# Side-chain choices in a minibinder for the ribonuclease P protein

The target is the ribonuclease P protein component from the Terrabacteria group: MKKINIVKENRDYNRIIKENRPFKYKDYVIYIDKREPSIYRFGFSVGKKVGNAVTRNRVKRQIKAIVSQNDYQNDFDCIIIVGKGILDRSFSEMRDNLNFALKKLKLVKERKDA

The starting binder has 78 residues: ENKAYEYLEEFVDKLEEHKAKGGGPMDEEVFAVLRSYSKKSGLSPQVFLTAIMLLYDLTNEEFEELEDSYFAFVERNQ

This is the structural model for those sequences.
Amino acid sequence: MKKINIVKENRDYNRIIKENRPFKYKDYVIYIDKREPSIYRFGFSVGKKVGNAVTRNRVKRQIKAIVSQNDYQNDFDCIIIVGKGILDRSFSEMRDNLNFALKKLKLVKERKDA
Amino acid sequence: ENKAYEYLEEFVDKLEEHKAKGGGPMDEEVFAVLRSYSKKSGLSPQVFLTAIMLLYDLTNEEFEELEDSYFAFVERNQ
């Protein structure tokens, strides 16, 4: 995932969470801040109680890999927050659950010609 | 540095301890700490409420109740 497509600033995380409603699905809490079309951005937060730094970094890499597999609308910032229940999931469960949520939230580009 | 997010980490530690003792997500002592840490950190209350949702595995409907309860607490204790 390119750097331009990542929310990096803590003030952006705080603003997005303050101004929007959560969507909880399985081990994920997702916030979406819709804005004028330009690019999309994703921010990733793995809760402190998921594990040590090594484990949290592994989970973050797995979630980034899943998110990178889709094409997205270019009109949002999205914060994905992962809870400790994620450790009880296989990678395919992580993927299926997250992709379901992202599609239900209408973030993924739909291929009409296919 | 992210001193603001140190308050969030400390809140989560306290919240886990509270839950381990059988405490609830909407107890006034939880809300009192939340309000104090939100003020000190400059982070919105919603950041801390989300931490409660994750730790207690609240549904979206339960989160709405949590948020309403917190802001009612704030109004009572102005």

The binder's first helix lies against target Asn10, Lys48 and Lys49. Its third helix and flanking loops cover target Asn14, Ile17, Lys18, Pro22, Lys24, Val29 and Tyr31, while its fourth helix meets target Arg21, Pro22 and Lys24.

All structures and binding effects here are predicted, not measured. Each variant is made from, and compared with, the best design so far, called the incumbent.

## 1. Asn2Leu and Leu43Gly

Binder Asn2, in the first helix, grazes target Asn10, and loop residue Leu43 rests on target Asn14. What happens when both change?

Prediction: The variant ranks lower and has no reliable bound pose. Glycine may sacrifice packing and loosen the loop, but the two mutations' effects cannot be separated.

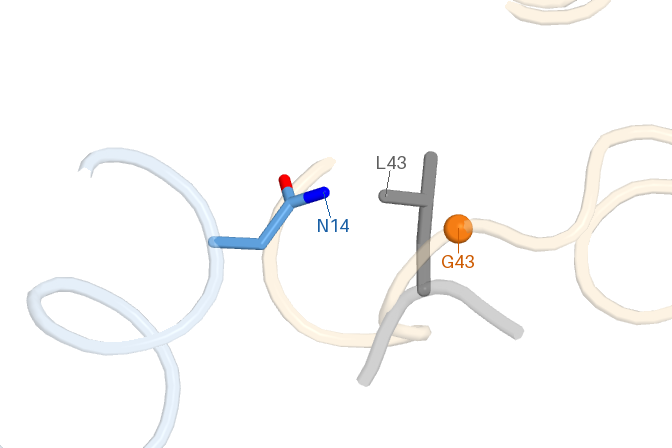
Leu43Gly beside target Asn14, with the old side chain gray, the new one orange and target residues blue. Each close-up shows one of several predicted models, with close polar atoms joined by dashes; the description keeps to bonds found in a majority of the models.

## 2. Glu64Pro

Binder Glu64, in the fourth helix, only brushes target Arg21. How does proline fare here?

Prediction: It is expected to hurt greatly, and the binder cannot be placed with confidence. Proline lacks the backbone hydrogen that helical bonding needs, so it probably distorts this helix.

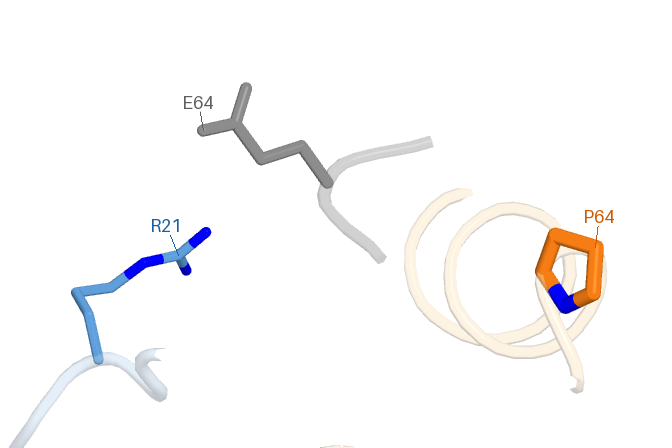
Glu64Pro near target Arg21, with the variant overlaid on the earlier design's pose.

## 3. Glu67Asp

Farther along that helix, binder Glu67 forms a salt bridge with target Arg21. What does a shorter acid do?

Prediction: The rank is about the same, so the incumbent stays. Asp67 scarcely reaches the arginine, while binder Gln46 gains hydrogen bonds to the backbone of target Ile17 and Asn20. Either these compensate or the bridge contributes little.

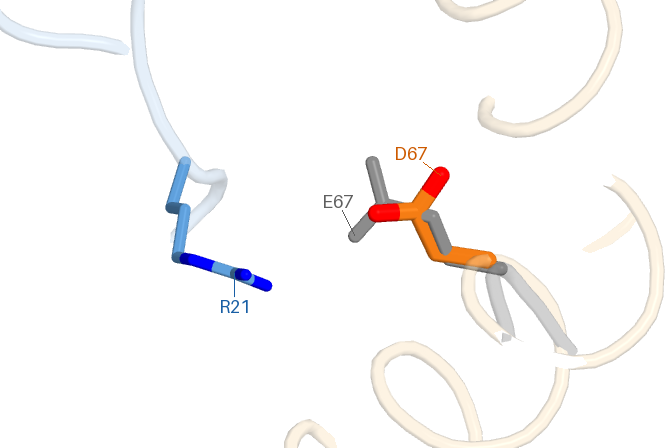
Glu67Asp beside target Arg21.

## 4. Phe63Tyr

Binder Phe63, also in the fourth helix, lies against target Pro22. Does adding a hydroxyl matter?

Prediction: The mutation is predicted to strengthen binding and is carried forward. Tyr63 keeps the proline contact, so the contacts do not explain the gain. A ring bearing a polar group may better suit this spot.

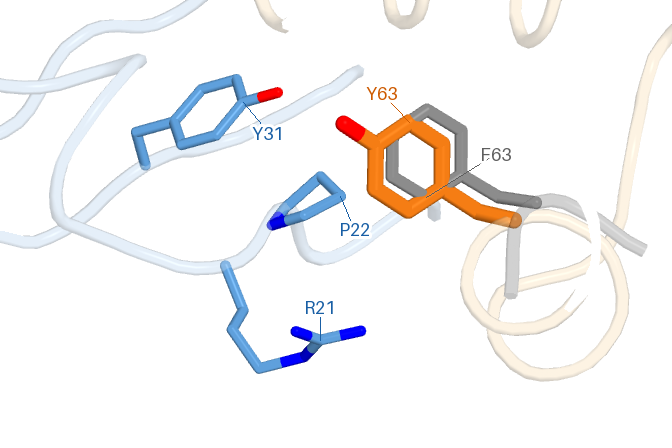
Phe63Tyr with target Arg21, Pro22 and Tyr31.

## 5. Gln46Pro

Early in the third helix, binder Gln46 sits against target Ile17 and Lys18. What follows from substituting proline?

Prediction: Binding is predicted to weaken, although Pro46 still touches both residues. Losing glutamine's hydrogen-bonding ability, or constraining the backbone, may be responsible.

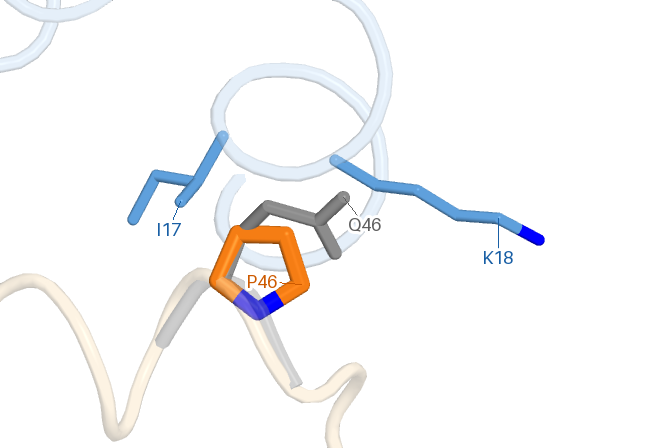
Gln46Pro with target Ile17 and Lys18.

## 6. Gly42Asp

Binder Gly42 occupies a loop, in marginal contact with target Asn14. What does an acidic side chain bring?

Prediction: Little change is expected, and the mutation is not kept. Asp42 remains on the fringe, apparently without a close partner for its charge.

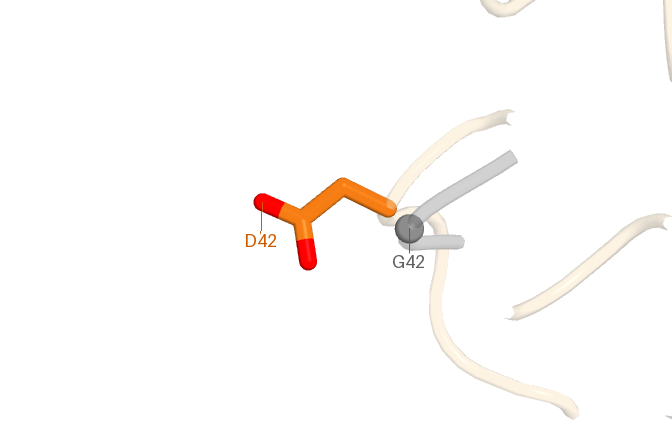
Gly42Asp, with no target residue near enough to draw.

## 7. Glu64Asp

Binder Glu64 makes only glancing contact with target Arg21. How does aspartate compare?

Prediction: It ranks about level, and Glu64 stays. Asp64 forms a salt bridge with the arginine, but such pairs may add little when water competes for both charges.

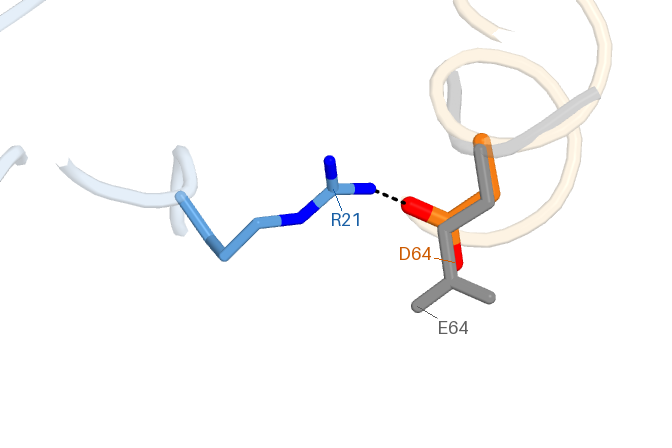
Glu64Asp beside target Arg21.

## 8. Tyr63Trp

Binder Tyr63 leans on target Pro22. What is the effect of a larger ring system?

Prediction: Modelled binding is essentially unchanged, so tyrosine remains. Trp63 covers the same proline, suggesting that either aromatic with a polar group serves and extra bulk adds nothing.

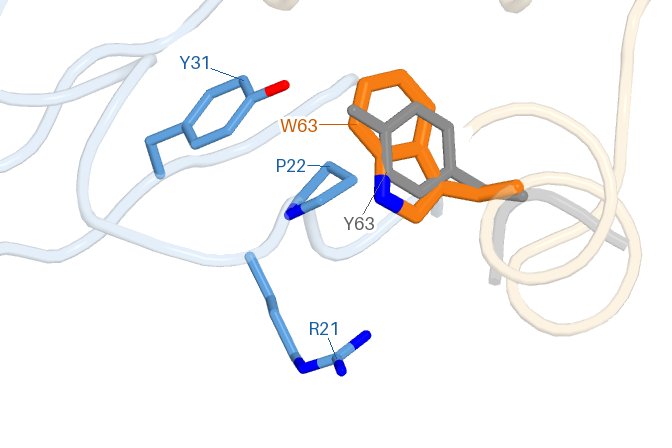
Tyr63Trp with target Arg21, Pro22 and Tyr31.

## 9. Gln46Glu

Binder Gln46 contacts target Ile17 and Lys18. What if its amide becomes a similarly shaped acid?

Prediction: This is predicted to diminish binding sharply, and no dependable pose emerges. Despite the nearby lysine, a charge is probably costly against nonpolar isoleucine. Like proline, glutamate also has no side-chain hydrogen to donate to the target's backbone carbonyls.

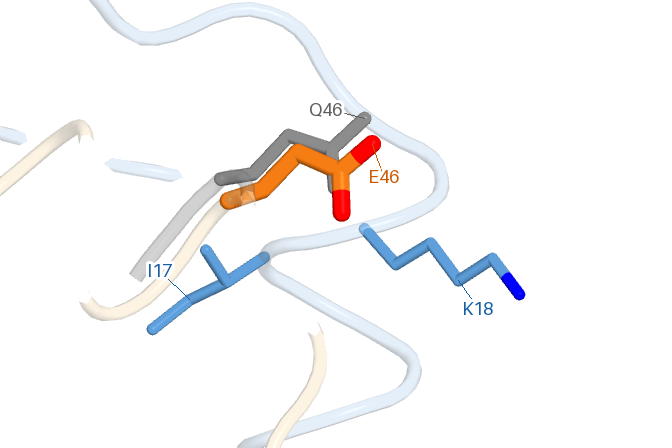
Gln46Glu with target Ile17 and Lys18.

## 10. Asn60Val

Binder Asn60, in the fourth helix, nestles against target Lys24 and hydrogen-bonds to its backbone. How does a nonpolar replacement perform?

Prediction: It ranks lower. Val60 only skims target Pro22, Phe23 and Lys24. Binder Met53 also loses its packing against that lysine, although the backbone of binder Leu58 gains a hydrogen bond to it. The new bond apparently cannot replace asparagine's close polar fit.

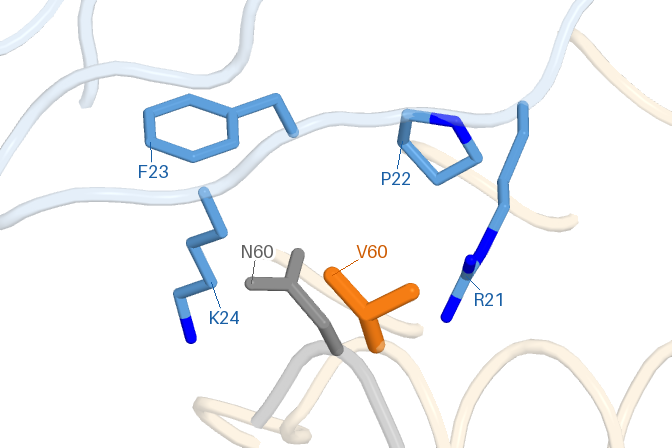
Asn60Val with target Arg21, Pro22, Phe23 and Lys24.

## 11. Glu1Asp and Glu9Asp

At the binder's tip, Glu1 grazes target Asn10, while Glu9 in the first helix packs and forms a salt bridge with target Lys48. What comes of shortening both?

Prediction: The pair is expected to help, and the variant becomes the incumbent. Asp1 still just grazes the asparagine, and Asp9 touches the lysine without the bridge in this model. These contacts do not account for the gain, and neither mutation can be credited alone.

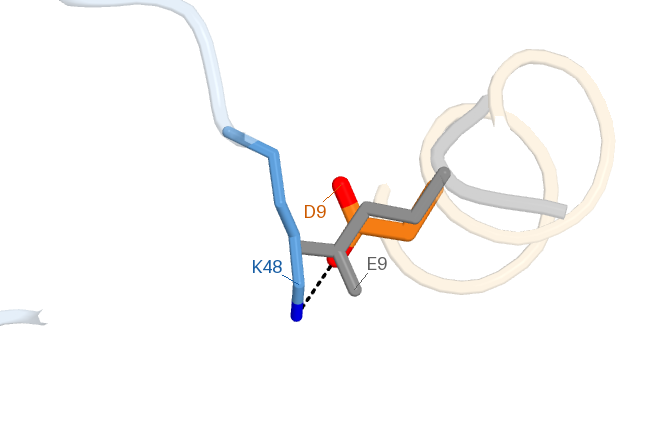
Glu9Asp beside target Lys48.

## 12. Ser44Ala

Binder Ser44, in the loop before the third helix, rests on target Lys18 and hydrogen-bonds to target Asn14 through both backbone and side chain. What does removing its hydroxyl do?

Prediction: The mutation is predicted to boost binding and is kept. Ala44 retains the backbone bond and the lysine contact. The hydroxyl's bond may not have repaid the cost of shedding its water.

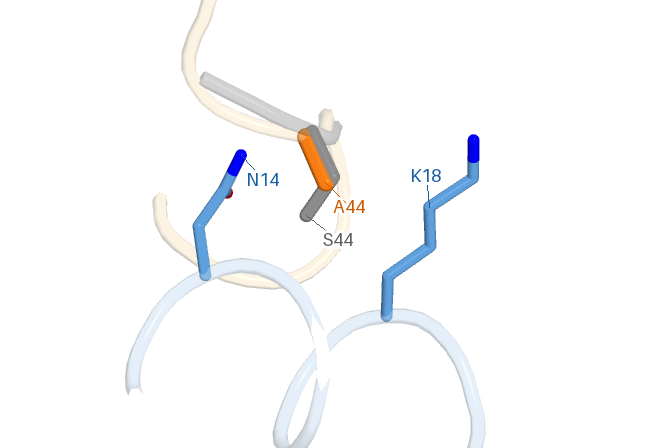
Ser44Ala with target Asn14 and Lys18.

## 13. Met53Val

From the third helix, binder Met53 touches target Pro22, Lys24 and Val29. How does another hydrophobic residue, valine, compare?

Prediction: It ranks far lower, with no trustworthy bound arrangement. Valine is probably too short to span these residues, and its branching near the backbone is less suited to a helix.

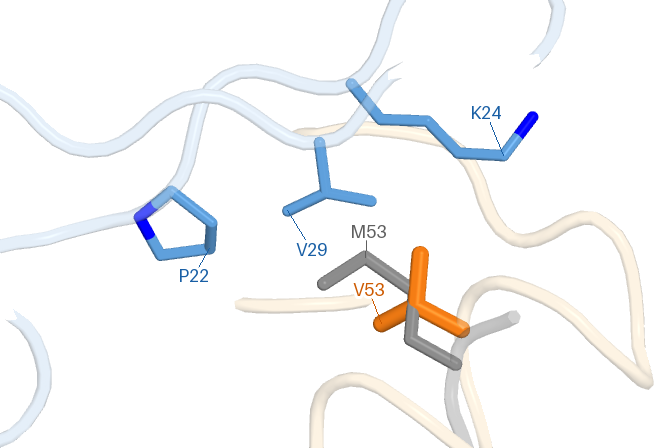
Met53Val with target Pro22, Lys24 and Val29.

## 14. Glu16Gln

Binder Glu16, in the first helix, lies along target Lys49 and forms a salt bridge with it. What happens with the neutral amide?

Prediction: The mutation is expected to hurt. Gln16 still packs against the lysine and hydrogen-bonds to it, which points to lost charge attraction as the cause.

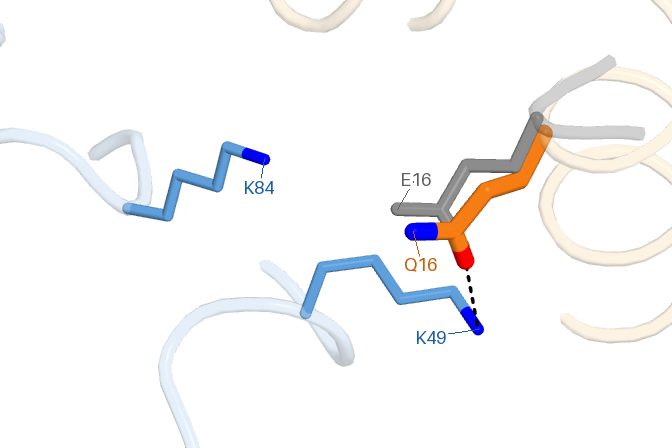
Glu16Gln with target Lys49 and Lys84.

## 15. Glu67His

Binder Glu67 pairs its charge with target Arg21. What does histidine do in its place?

Prediction: The variant ranks higher and becomes the incumbent. His67 packs against the arginine, perhaps a more useful contact than the salt bridge. Shifts elsewhere may also matter: binder Gln46 gains a hydrogen bond to the backbone of target Lys18, while binder Leu43 loses its packing against target Asn14.

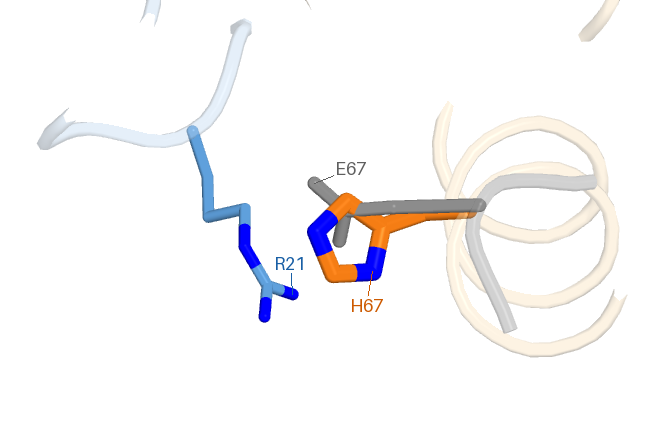
Glu67His beside target Arg21.

## 16. Glu16Asp

Binder Glu16 holds target Lys49 through packing and a salt bridge. Does side-chain length matter here?

Prediction: The rank hardly moves, and Glu16 stays. Asp16 preserves both interactions, suggesting that charge counts for more than length.

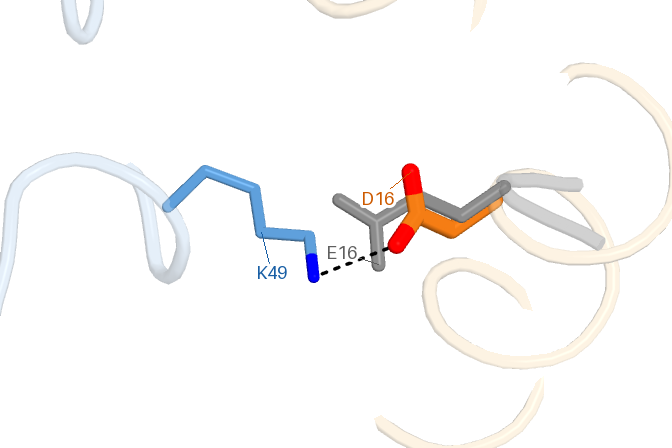
Glu16Asp beside target Lys49.

## 17. His67Arg

Binder His67 rests against target Arg21. How does arginine fare at this position?

Prediction: It is expected to be roughly neutral, so histidine remains. Arg67 packs against the target arginine despite their like charges, and binder Leu43 regains its contact with target Asn14. Packing appears to outweigh charge at position 67.

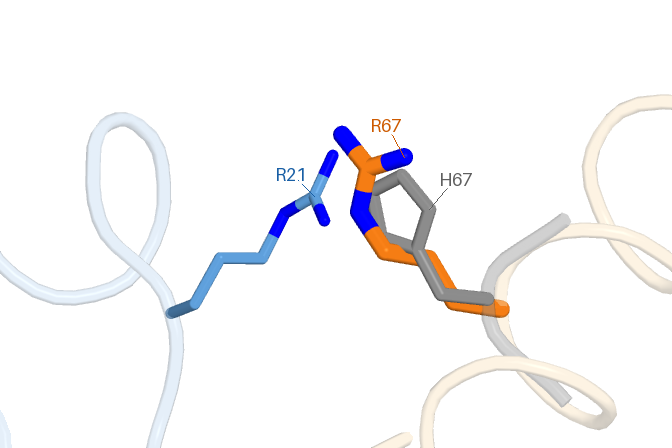
His67Arg beside target Arg21.

## 18. Asp27Ser and Glu61Asp

Neither binder Asp27, in a loop, nor Glu61, in the fourth helix, touches the target consistently. What does changing both do?

Prediction: The variant ranks about even and is not kept. Neither new residue makes a lasting contact, which probably explains the lack of effect.

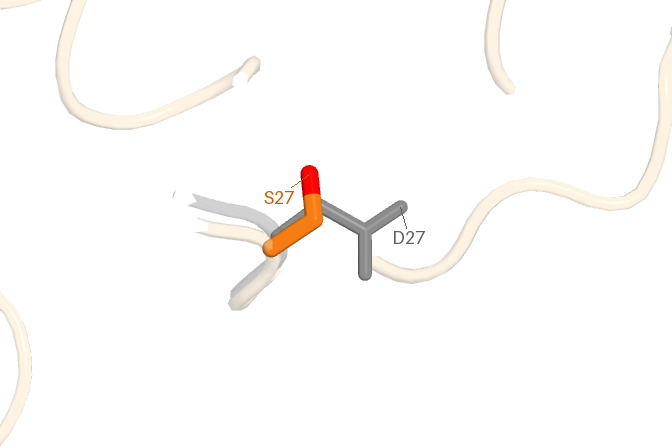
Asp27Ser, with no target residue near enough to draw.

## The best design and what the target favors

Variant 15 is the overall best, carrying Glu1Asp, Glu9Asp, Ser44Ala, Phe63Tyr and Glu67His. It ranks far higher than the start, and its interface is predicted with confidence.

Its sequence is: DNKAYEYLDEFVDKLEEHKAKGGGPMDEEVFAVLRSYSKKSGLAPQVFLTAIMLLYDLTNEEYEELHDSYFAFVERNQ

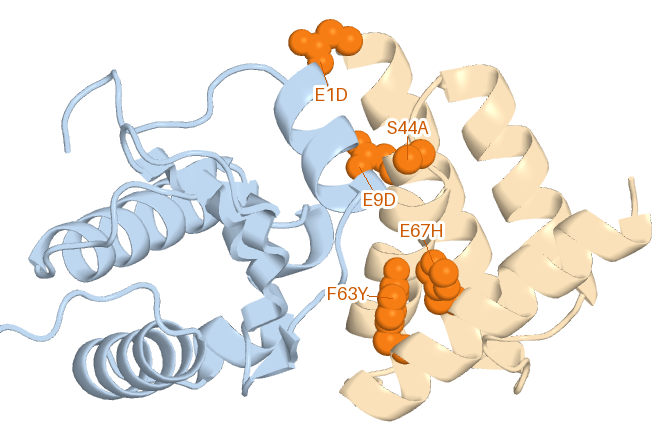
The final complex, with the target pale blue, the binder pale orange and side chains that differ from the start as orange spheres.

Along the binder's first helix, the predictions favor acids facing the target's lysines. Asp9 pairs with target Lys48, and Asp13 and Glu16 with target Lys49. Either acid serves at position 16.

In the binder's middle, they favor alanine at 44, a neutral hydrogen-bond donor such as glutamine at 46, and methionine's long hydrophobic reach at 53. Four untested binder residues also support the modelled interface: Val47 meets target Ile17, Thr50 hydrogen-bonds to target Tyr31, Leu54 covers target Val29, and Asp57 pairs with target Lys24.

In the fourth helix, they favor asparagine at 60 for the backbone of target Lys24, tyrosine or tryptophan at 63 against target Pro22, and histidine or arginine at 67 to pack against target Arg21.

The predictions argue against proline at binder positions 46 and 64, an acid at 46, valine at 53 or 60, and loss of the charge at 16.